Side chains of a minibinder against 8-oxo-dGTP diphosphatase

The surface this binder covers is made largely of loops, with parts of strands and a helix alongside, and it mixes acidic, basic and aromatic side chains. It belongs to an 8-oxo-dGTP diphosphatase from the Terrabacteria group, and the binder is a helical protein of 94 residues.

Target sequence: MTVEHRVAAAVLVRDSHVLLCHRRADRAWYPDVWDFPGGHVEDGETVVDTVRRECREELGIAAAAAHRELARWVEADEDITFVQLLRWDGTPRNLAPEEHDDVRWFALAEAVDLTLPDPRYPGLLRRVLPAE

Starting binder: GLTIQEIFALFRARMHAIVERLKGLPPKEFRHEFKAHHKIALRDFLESLKENVGESPEVAEAVRNFGKQLVAELQAQLGGSPALQKIVLQIFHR

Predicted complex (target, then binder):
């Protein structure tokens, strides 16, 4: 069985906050949820290549290669890897308004109460953010 | 001003034209070009919806349903090209 969607998601943490993007309500897939920036892995890319490219395209930041792979979830036709990027230049801003209508930093207590794409997201967030 | 159905029809026609123009390309080149053209077309589409129709839960639902239907139509246009069909789905999906 060939996975149709190979995805990499970027986890950005600074000052005990994580960056999330709010997917537009008119999106055909995963509408109206807070999710990590990211996208499909393209031919010839590693997952770290993917998240660095997507962060440049969606947020306008230049991430260094220094990273930590946090998790890889494989279900049905989707294979998603979560990659924490450890250093970057620039201030994140929404360069993909056709995909997201908000980009925002959240502390753990706030993030776990958001509408998220999967019930496993709070556990992932707890691994990268301090408890209050 | 334009109605929601006229805006849908314009976007549908534009996306079919893009796919028709690009369908002879190798998958890597197709992905690169389709992604670029789709981004511009989608921004124009969303701006037109905002200017002529406005925002509401009902409009969002209509756009979601239209998007799924359009992906299926573009994939049908690419019959015989599973690799290109996959790319179209991926670009619309995430």
């Amino acid at each position: 069985m060939t996975v149709e969607h190979r995805v990499a998601a970027a986890v950005l943490v600074r000052d005990s906050h994580v960056l999330l993007c709010h997917r537009r309500a008119d999106r055909a897939w995963y509408p109206d949820v807070w999710d990590f920036p990211g996208g499909h892995v393209e031919d010839g890319e590693t997952v770290v290549d993917t998240v660095r490219r997507e962060c440049r395209e969606e947020l306008g930041i230049a991430a260094a290669a220094a990273h930590r792979e946090l998790a890889r979830w494989v279900e049905a036709d989707e294979d998603i890897t979560f990659v924490q990027l450890l250093r970057w230049d620039g201030t994140p801003r929404n360069l993909a308004p056709e995909e997201h209508d908000d980009v925002r930093w959240f502390a753990l207590a706030e993030a776990v109460d958001l509408t998220l794409p999967d019930p496993r997201y709070p556990g992932l967030l707890r691994r990268v953010l301090p408890a209050e | 001003g334009l109605t929601i159905q006229e805006i849908f029809a314009l976007f549908r026609a534009r996306m079919h034209a893009i796919v028709e123009r690009l369908k002879g390309l190798p998958p890597k080149e197709f992905r690169h070009e389709f992604k670029a053209h789709h981004k511009i077309a989608l921004r124009d589409f969303l701006e037109s919806l905002k200017e002529n129709v406005g925002e509401s839960p009902e409009v969002a639902e209509a756009v979601r349903n239209f998007g799924k239907q359009l992906v299926a139509e573009l994939q049908a246009q690419l019959g015989g090209s599973p690799a290109l069909q996959k790319i179209v789905l991926q670009i619309f999906h995430r």

Every structure and binding effect described here is computed, not measured. Each round makes replacements in the reference, meaning the best binder so far, and they carry forward only if the variant becomes the new reference.

1. Is binding to the target preserved in the K68->M variant? Result: No, it is predicted to fall. In helix 3, the binder's K68 rests against target A28 and W29, whereas methionine only grazes A28. Binder K86 also loses touch with target E4. Despite its similar length, methionine seems to cover this loop less well.

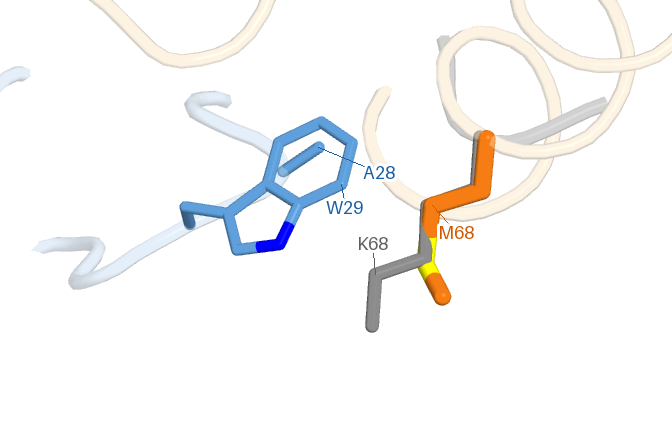
K68->M beside target A28 and W29, with the old side chain gray, the new one orange and target residues blue. The close-ups each come from a single predicted structure, whose polar contacts are dashed; the text counts only contacts that most of the models share.

2. What is the expected effect of R31->Y with K86->E? Result: They are expected to diminish binding. Tyrosine in helix 2 still meets target E42, while glutamate in helix 4 shifts from target E4 to H5. Binder R43 and H93 lose their packing against target P97 and H5, respectively. Both replacements remove positive charge near a target glutamate, a plausible cost, but their shares cannot be separated.

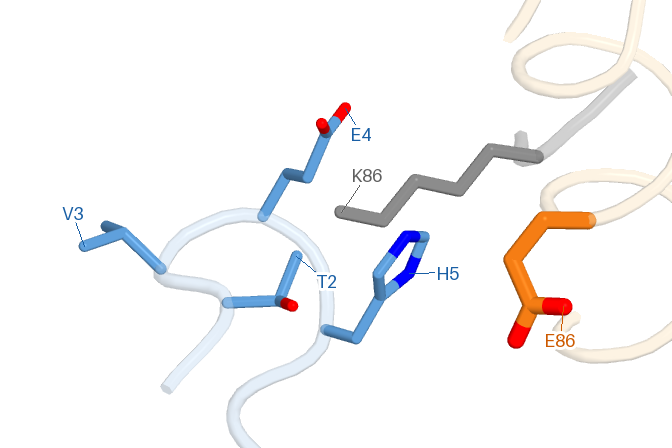
K86->E with target T2, V3, E4 and H5.

3. How does R31->Q rate as a modification? Result: Very harmful to binding, the prediction says. The binder's R31 lies against target E42, and with glutamine there the binder cannot be placed reliably. A shorter, neutral side chain may be a poor partner for that glutamate.

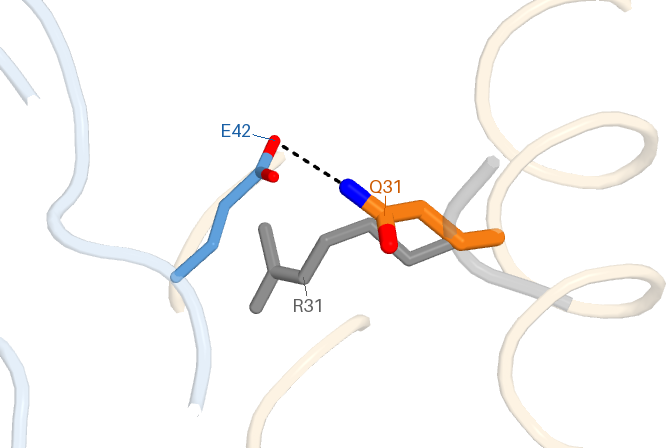
R31->Q beside target E42.

4. What is the binding outcome of K68->W? Result: Severely impaired binding is predicted. Lysine fits against target A28 and W29, but the tryptophan variant has no dependable bound arrangement. Its rigid rings may be too bulky for this spot.

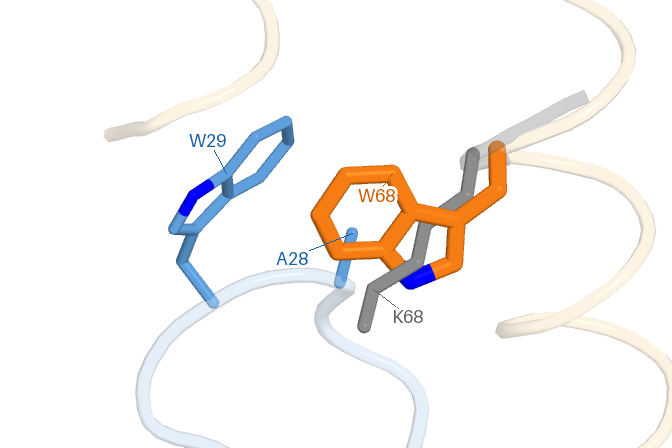
K68->W with target A28 and W29.

5. Does binding survive L46->K? Result: No, computed binding drops sharply. The leucine in helix 2 leans on target R24 and E98, and lysine leaves the binder's placement uncertain. Although E98 offers an opposite charge, lysine may lose hydrophobic packing and repel R24.

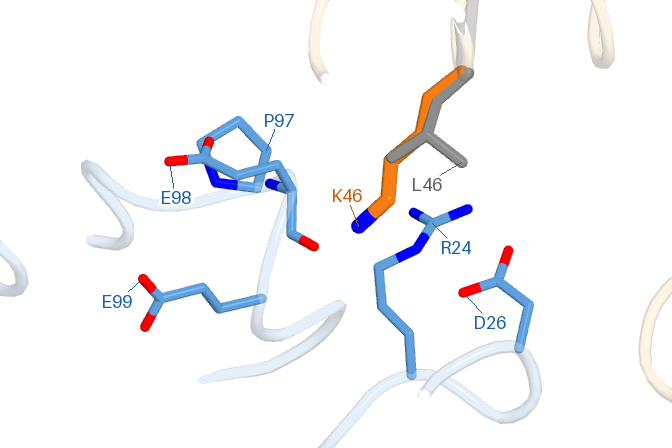
L46->K laid onto the earlier design's pose, near target R24, D26 and E98.

6. What should we expect from R31->E? Result: It is expected to diminish binding greatly. An acid replaces the arginine beside target E42, and no trustworthy complex emerges. Repulsion is plausible, but neutral glutamine also fares badly, so losing arginine's reach and charge may be enough.

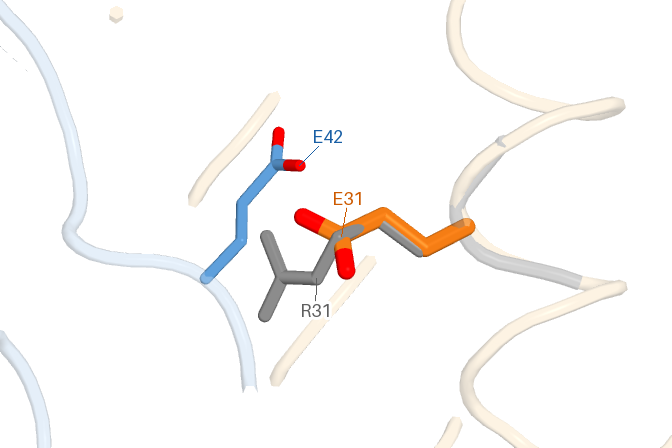
R31->E laid onto the earlier design's pose, beside target E42.

7. How would you rate L49->V? Result: Beneficial, by prediction, and the variant becomes the reference. Neither leucine nor the smaller valine at this helix 2 position keeps in contact with the target, so the contacts do not explain the gain.

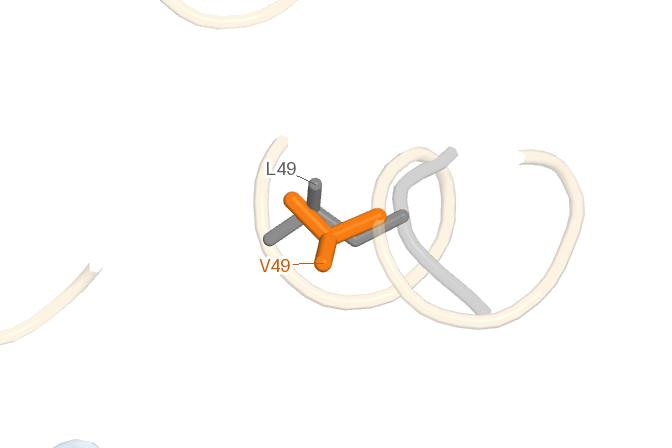
L49->V, with no target residue close enough to be drawn.

8. How would you characterise K39->R with R94->I? Result: Impaired binding is predicted. Arginine in helix 2 keeps the salt bridge to target E98 and adds a hydrogen bond to the backbone of target L95. At the binder's tail, isoleucine meets target H40 and retains a backbone bond to target R27, but loses the bond to target R23 and the salt bridge to target E99. Those losses may outweigh the gains, though neither replacement is tested alone.

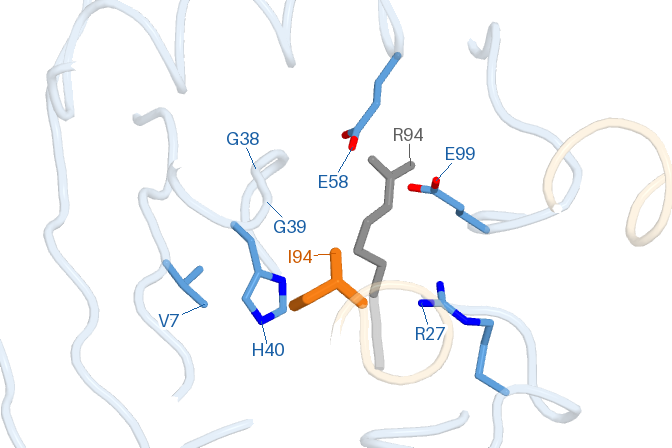
R94->I with target residues including R27, H40 and E99.

9. Is binding preserved with K35->A? Result: No, it is predicted to be much reduced. From helix 2, lysine forms salt bridges with target E42 and E57, despite the target's R53 nearby. Alanine has neither the reach nor the charge for this, which probably explains why no reliable bound position is found.

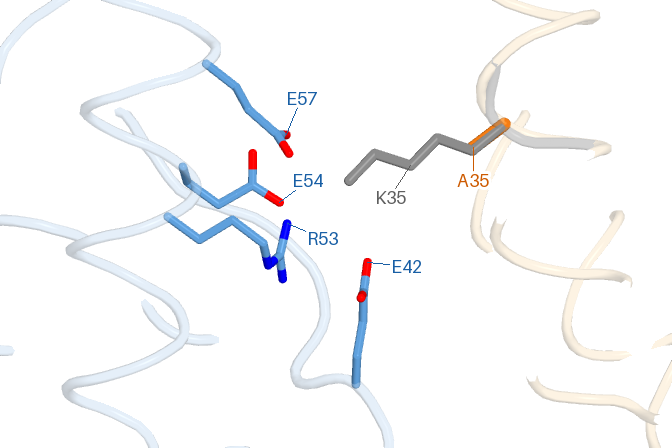
K35->A laid onto the earlier design's pose, with target E42, R53, E54 and E57.

10. What effect should K68->Q with L89->F have? Result: Binding is expected to diminish. Phenylalanine in helix 4 keeps leucine's contacts with target H5 and W29 and adds target V3. Glutamine, however, only brushes target A28 and W29, and binder H93 loses its backbone bond to target R23. Looser packing at binder position 68 echoes round 1, but either replacement could contribute.

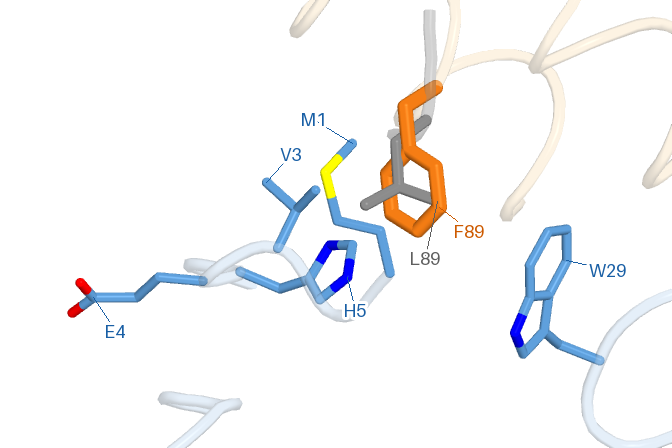
L89->F with target M1, V3, E4, H5 and W29.

11. How does L46->Y rate? Result: Beneficial to modelled binding, and it joins V49 in the reference. Tyrosine retains leucine's contacts with target R24 and E98 and also reaches target D26. A ring with a polar tip seems to suit this charged patch, extending the packing without the positive charge that lysine brings.

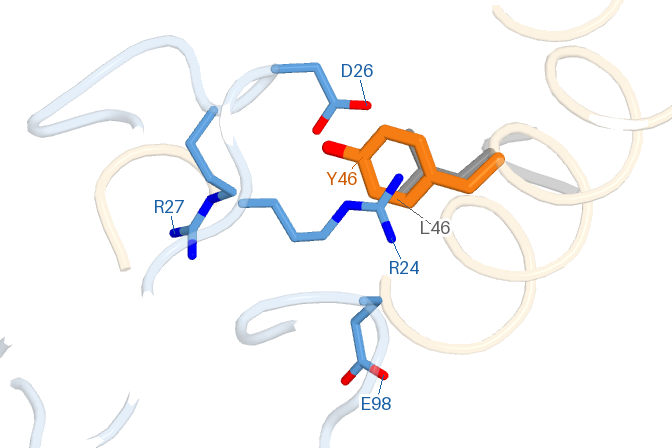
L46->Y among target R24, D26, R27 and E98.

12. What is the outcome of Q90->N with R94->Y? Result: Predicted binding is greatly impaired. In helix 4, asparagine trades glutamine's hydrogen bond to the backbone of target E4 for bonds to target H5 and H40. Tyrosine settles against target V7, G38 and G39 and bonds to the backbone of target F36, but forfeits salt bridges to target E54, E58 and E99. Binder K35 and K39 also lose bridges to target E42 and E98, respectively, although binder R31 gains one to E42. Lost charge pairing may explain the combined cost.

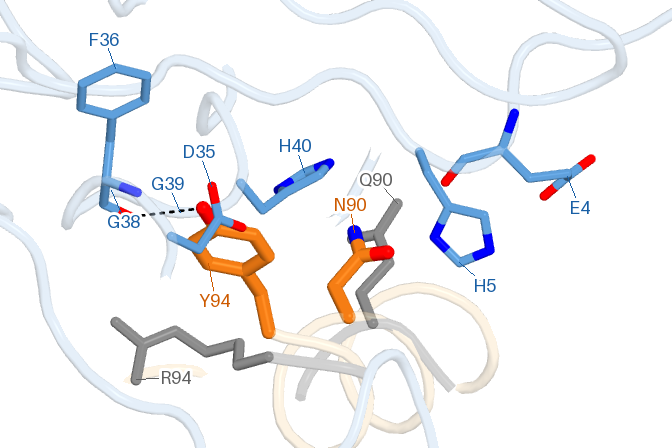
Q90->N and R94->Y with target residues including E4, H5, F36 and H40.

13. Does binding hold with V71->I and Q90->L? Result: No, a large reduction is predicted, and the binder's position becomes uncertain. Valine in helix 3 touches target W29, while glutamine bonds to the backbone of target E4 and rests on target H40. Isoleucine may crowd W29, and leucine's side chain cannot form that bond; either could matter.

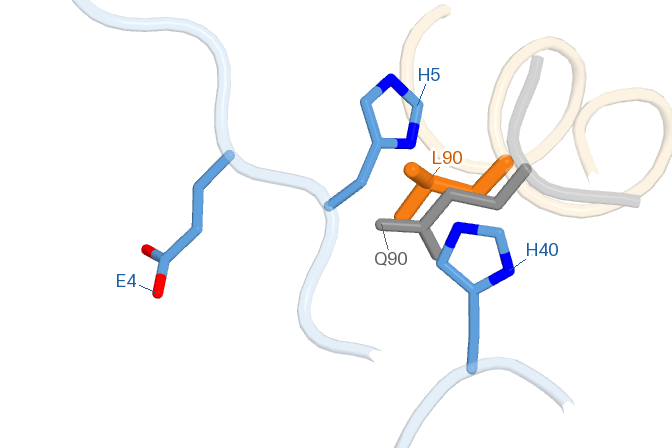
Q90->L with target E4, H5 and H40.

14. What do we expect of R43->K with H93->Q? Result: They are expected to weaken binding greatly. Lysine in helix 2 still touches target E98 but loses arginine's salt bridge there, along with its bond to the backbone of target L95 and contact with target P97. Glutamine in helix 4 keeps target R23 and W29 as partners but lets go of H5 and Y30. Other contacts shift too, including a new salt bridge from binder K35 to target E54. Side-chain shape seems to matter at one or both positions.

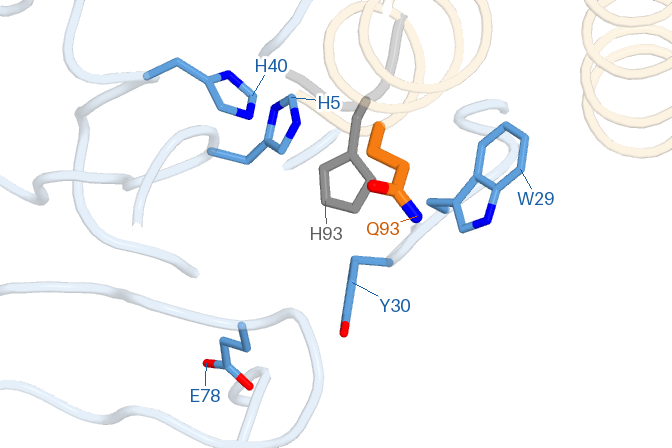
H93->Q with target H5, W29, Y30, H40 and E78.

15. How should we rate R64->Q? Result: Neutral, by prediction, so the reference keeps arginine. Glutamine in helix 3 reproduces the hydrogen bond to the backbone of target A25 and the packing along target D26, R27, A28 and P31. Positive charge appears dispensable here.

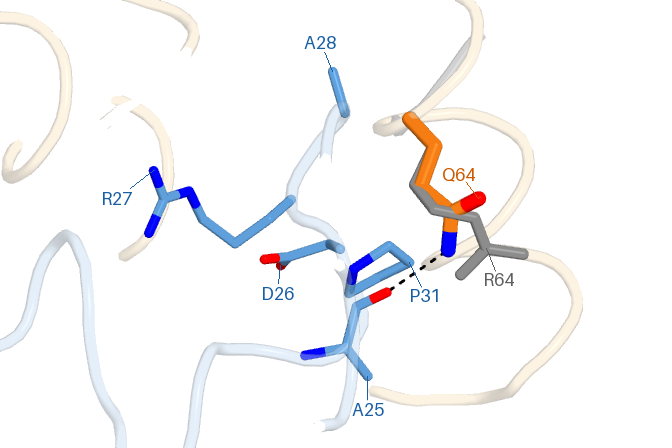
R64->Q with target A25, D26, R27, A28 and P31.

16. What happens to binding with H32->R and H38->R? Result: Improved binding is predicted, and both replacements enter the reference. Neither histidine in helix 2 engages the target consistently, nor does the new R32. Binder R38 forms a salt bridge with target E99 despite approaching the like charge of target R27, while binder R43 loses its packing against target E98. The new bridge is a plausible cause, though the pair is not tested apart.

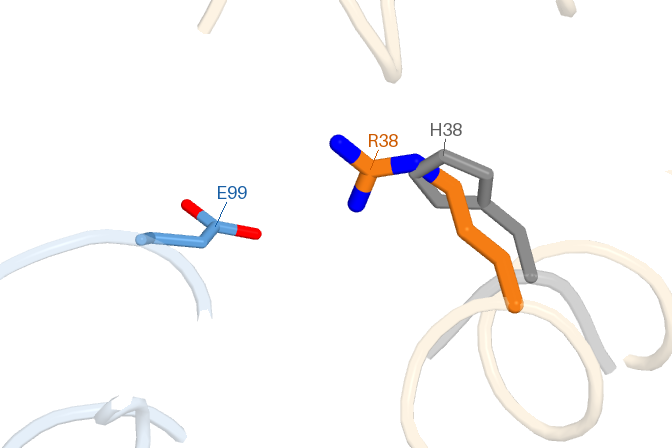
H38->R beside target E99.

17. Is binding preserved with R38->E and V63->L? Result: No, it is predicted to fall steeply. Glutamate loses the bridge to target E99 and finds no lasting target partner, while leucine in helix 3 touches target D26 just as valine does. The charge reversal is the likelier explanation, but leucine's extra bulk may contribute.

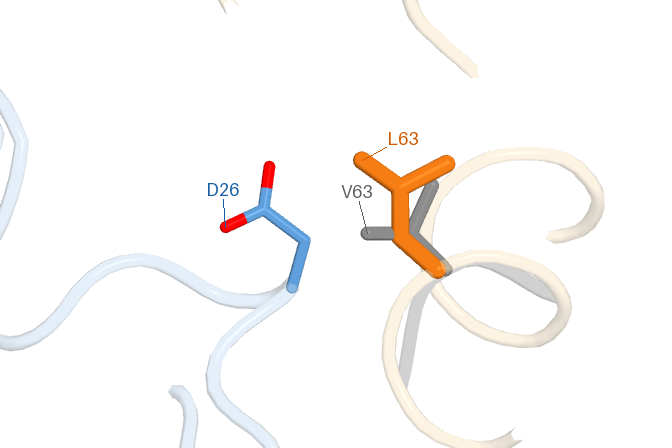
V63->L beside target D26.

18. What is the expected effect of R64->L? Result: It is expected to diminish binding. Leucine still lies along target D26, R27 and P31 but loses target A28 and the hydrogen bond to the backbone of target A25. Binder K68 also slips off target W29. Since glutamine is tolerated, the missing hydrogen bond probably matters more than the missing charge.

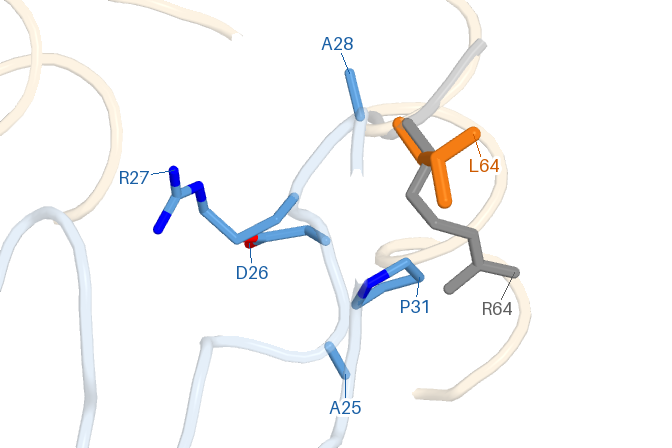
R64->L with target A25, D26, R27, A28 and P31.

19. How would you characterise K35->H with K39->H? Result: Computed binding is severely impaired. Binder position 35 loses its salt bridges to target E42 and E57 and keeps no regular contact. Position 39 exchanges its bridge to target E98 for a hydrogen bond and releases the backbone of target L95. Histidine, shorter and mostly neutral, seems a poor substitute for lysine at one or both sites.

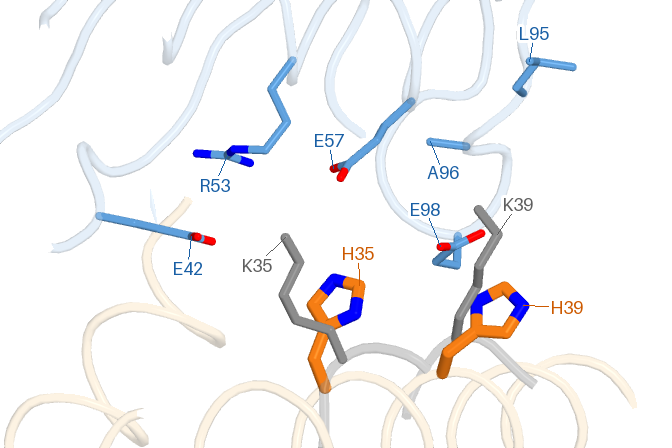
K35->H and K39->H with target E42, R53, E57, L95, A96 and E98.

The best design overall comes from round 16. It carries H32->R, H38->R, L46->Y and L49->V, and its predicted binding is far better than that of the starting binder.

Final binder: GLTIQEIFALFRARMHAIVERLKGLPPKEFRREFKAHRKIALRDFYESVKENVGESPEVAEAVRNFGKQLVAELQAQLGGSPALQKIVLQIFHR

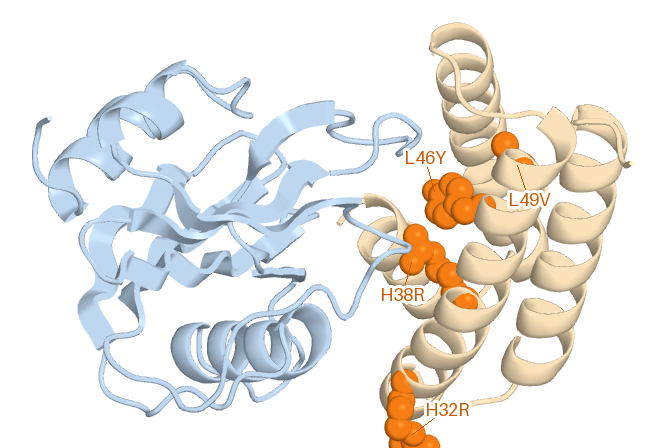
The final complex, with the target pale blue, the binder pale orange and side chains that differ from the start as orange spheres.

What, then, does this target want? Along binder helix 2, the predictions favor long, positive side chains facing glutamates: R31 at target E42, K35 at target E42 and E57, R38 at target E99, and K39 and R43 at target E98. They also favor tyrosine at binder position 46, across target R24, D26 and E98, and valine at 49, for reasons the contacts leave open.

In helix 3, they favor a long hydrogen-bond donor at 64, arginine or glutamine, and lysine at 68 against target A28 and W29. Near the binder's end they favor keeping Q90, H93 and R94, although that evidence, like the evidence for positions 38, 39 and 43, comes from paired replacements. The predictions argue against removing or reversing the positive charges that face the target's glutamates, and against lysine at binder position 46, leucine at 64, and methionine or tryptophan at 68.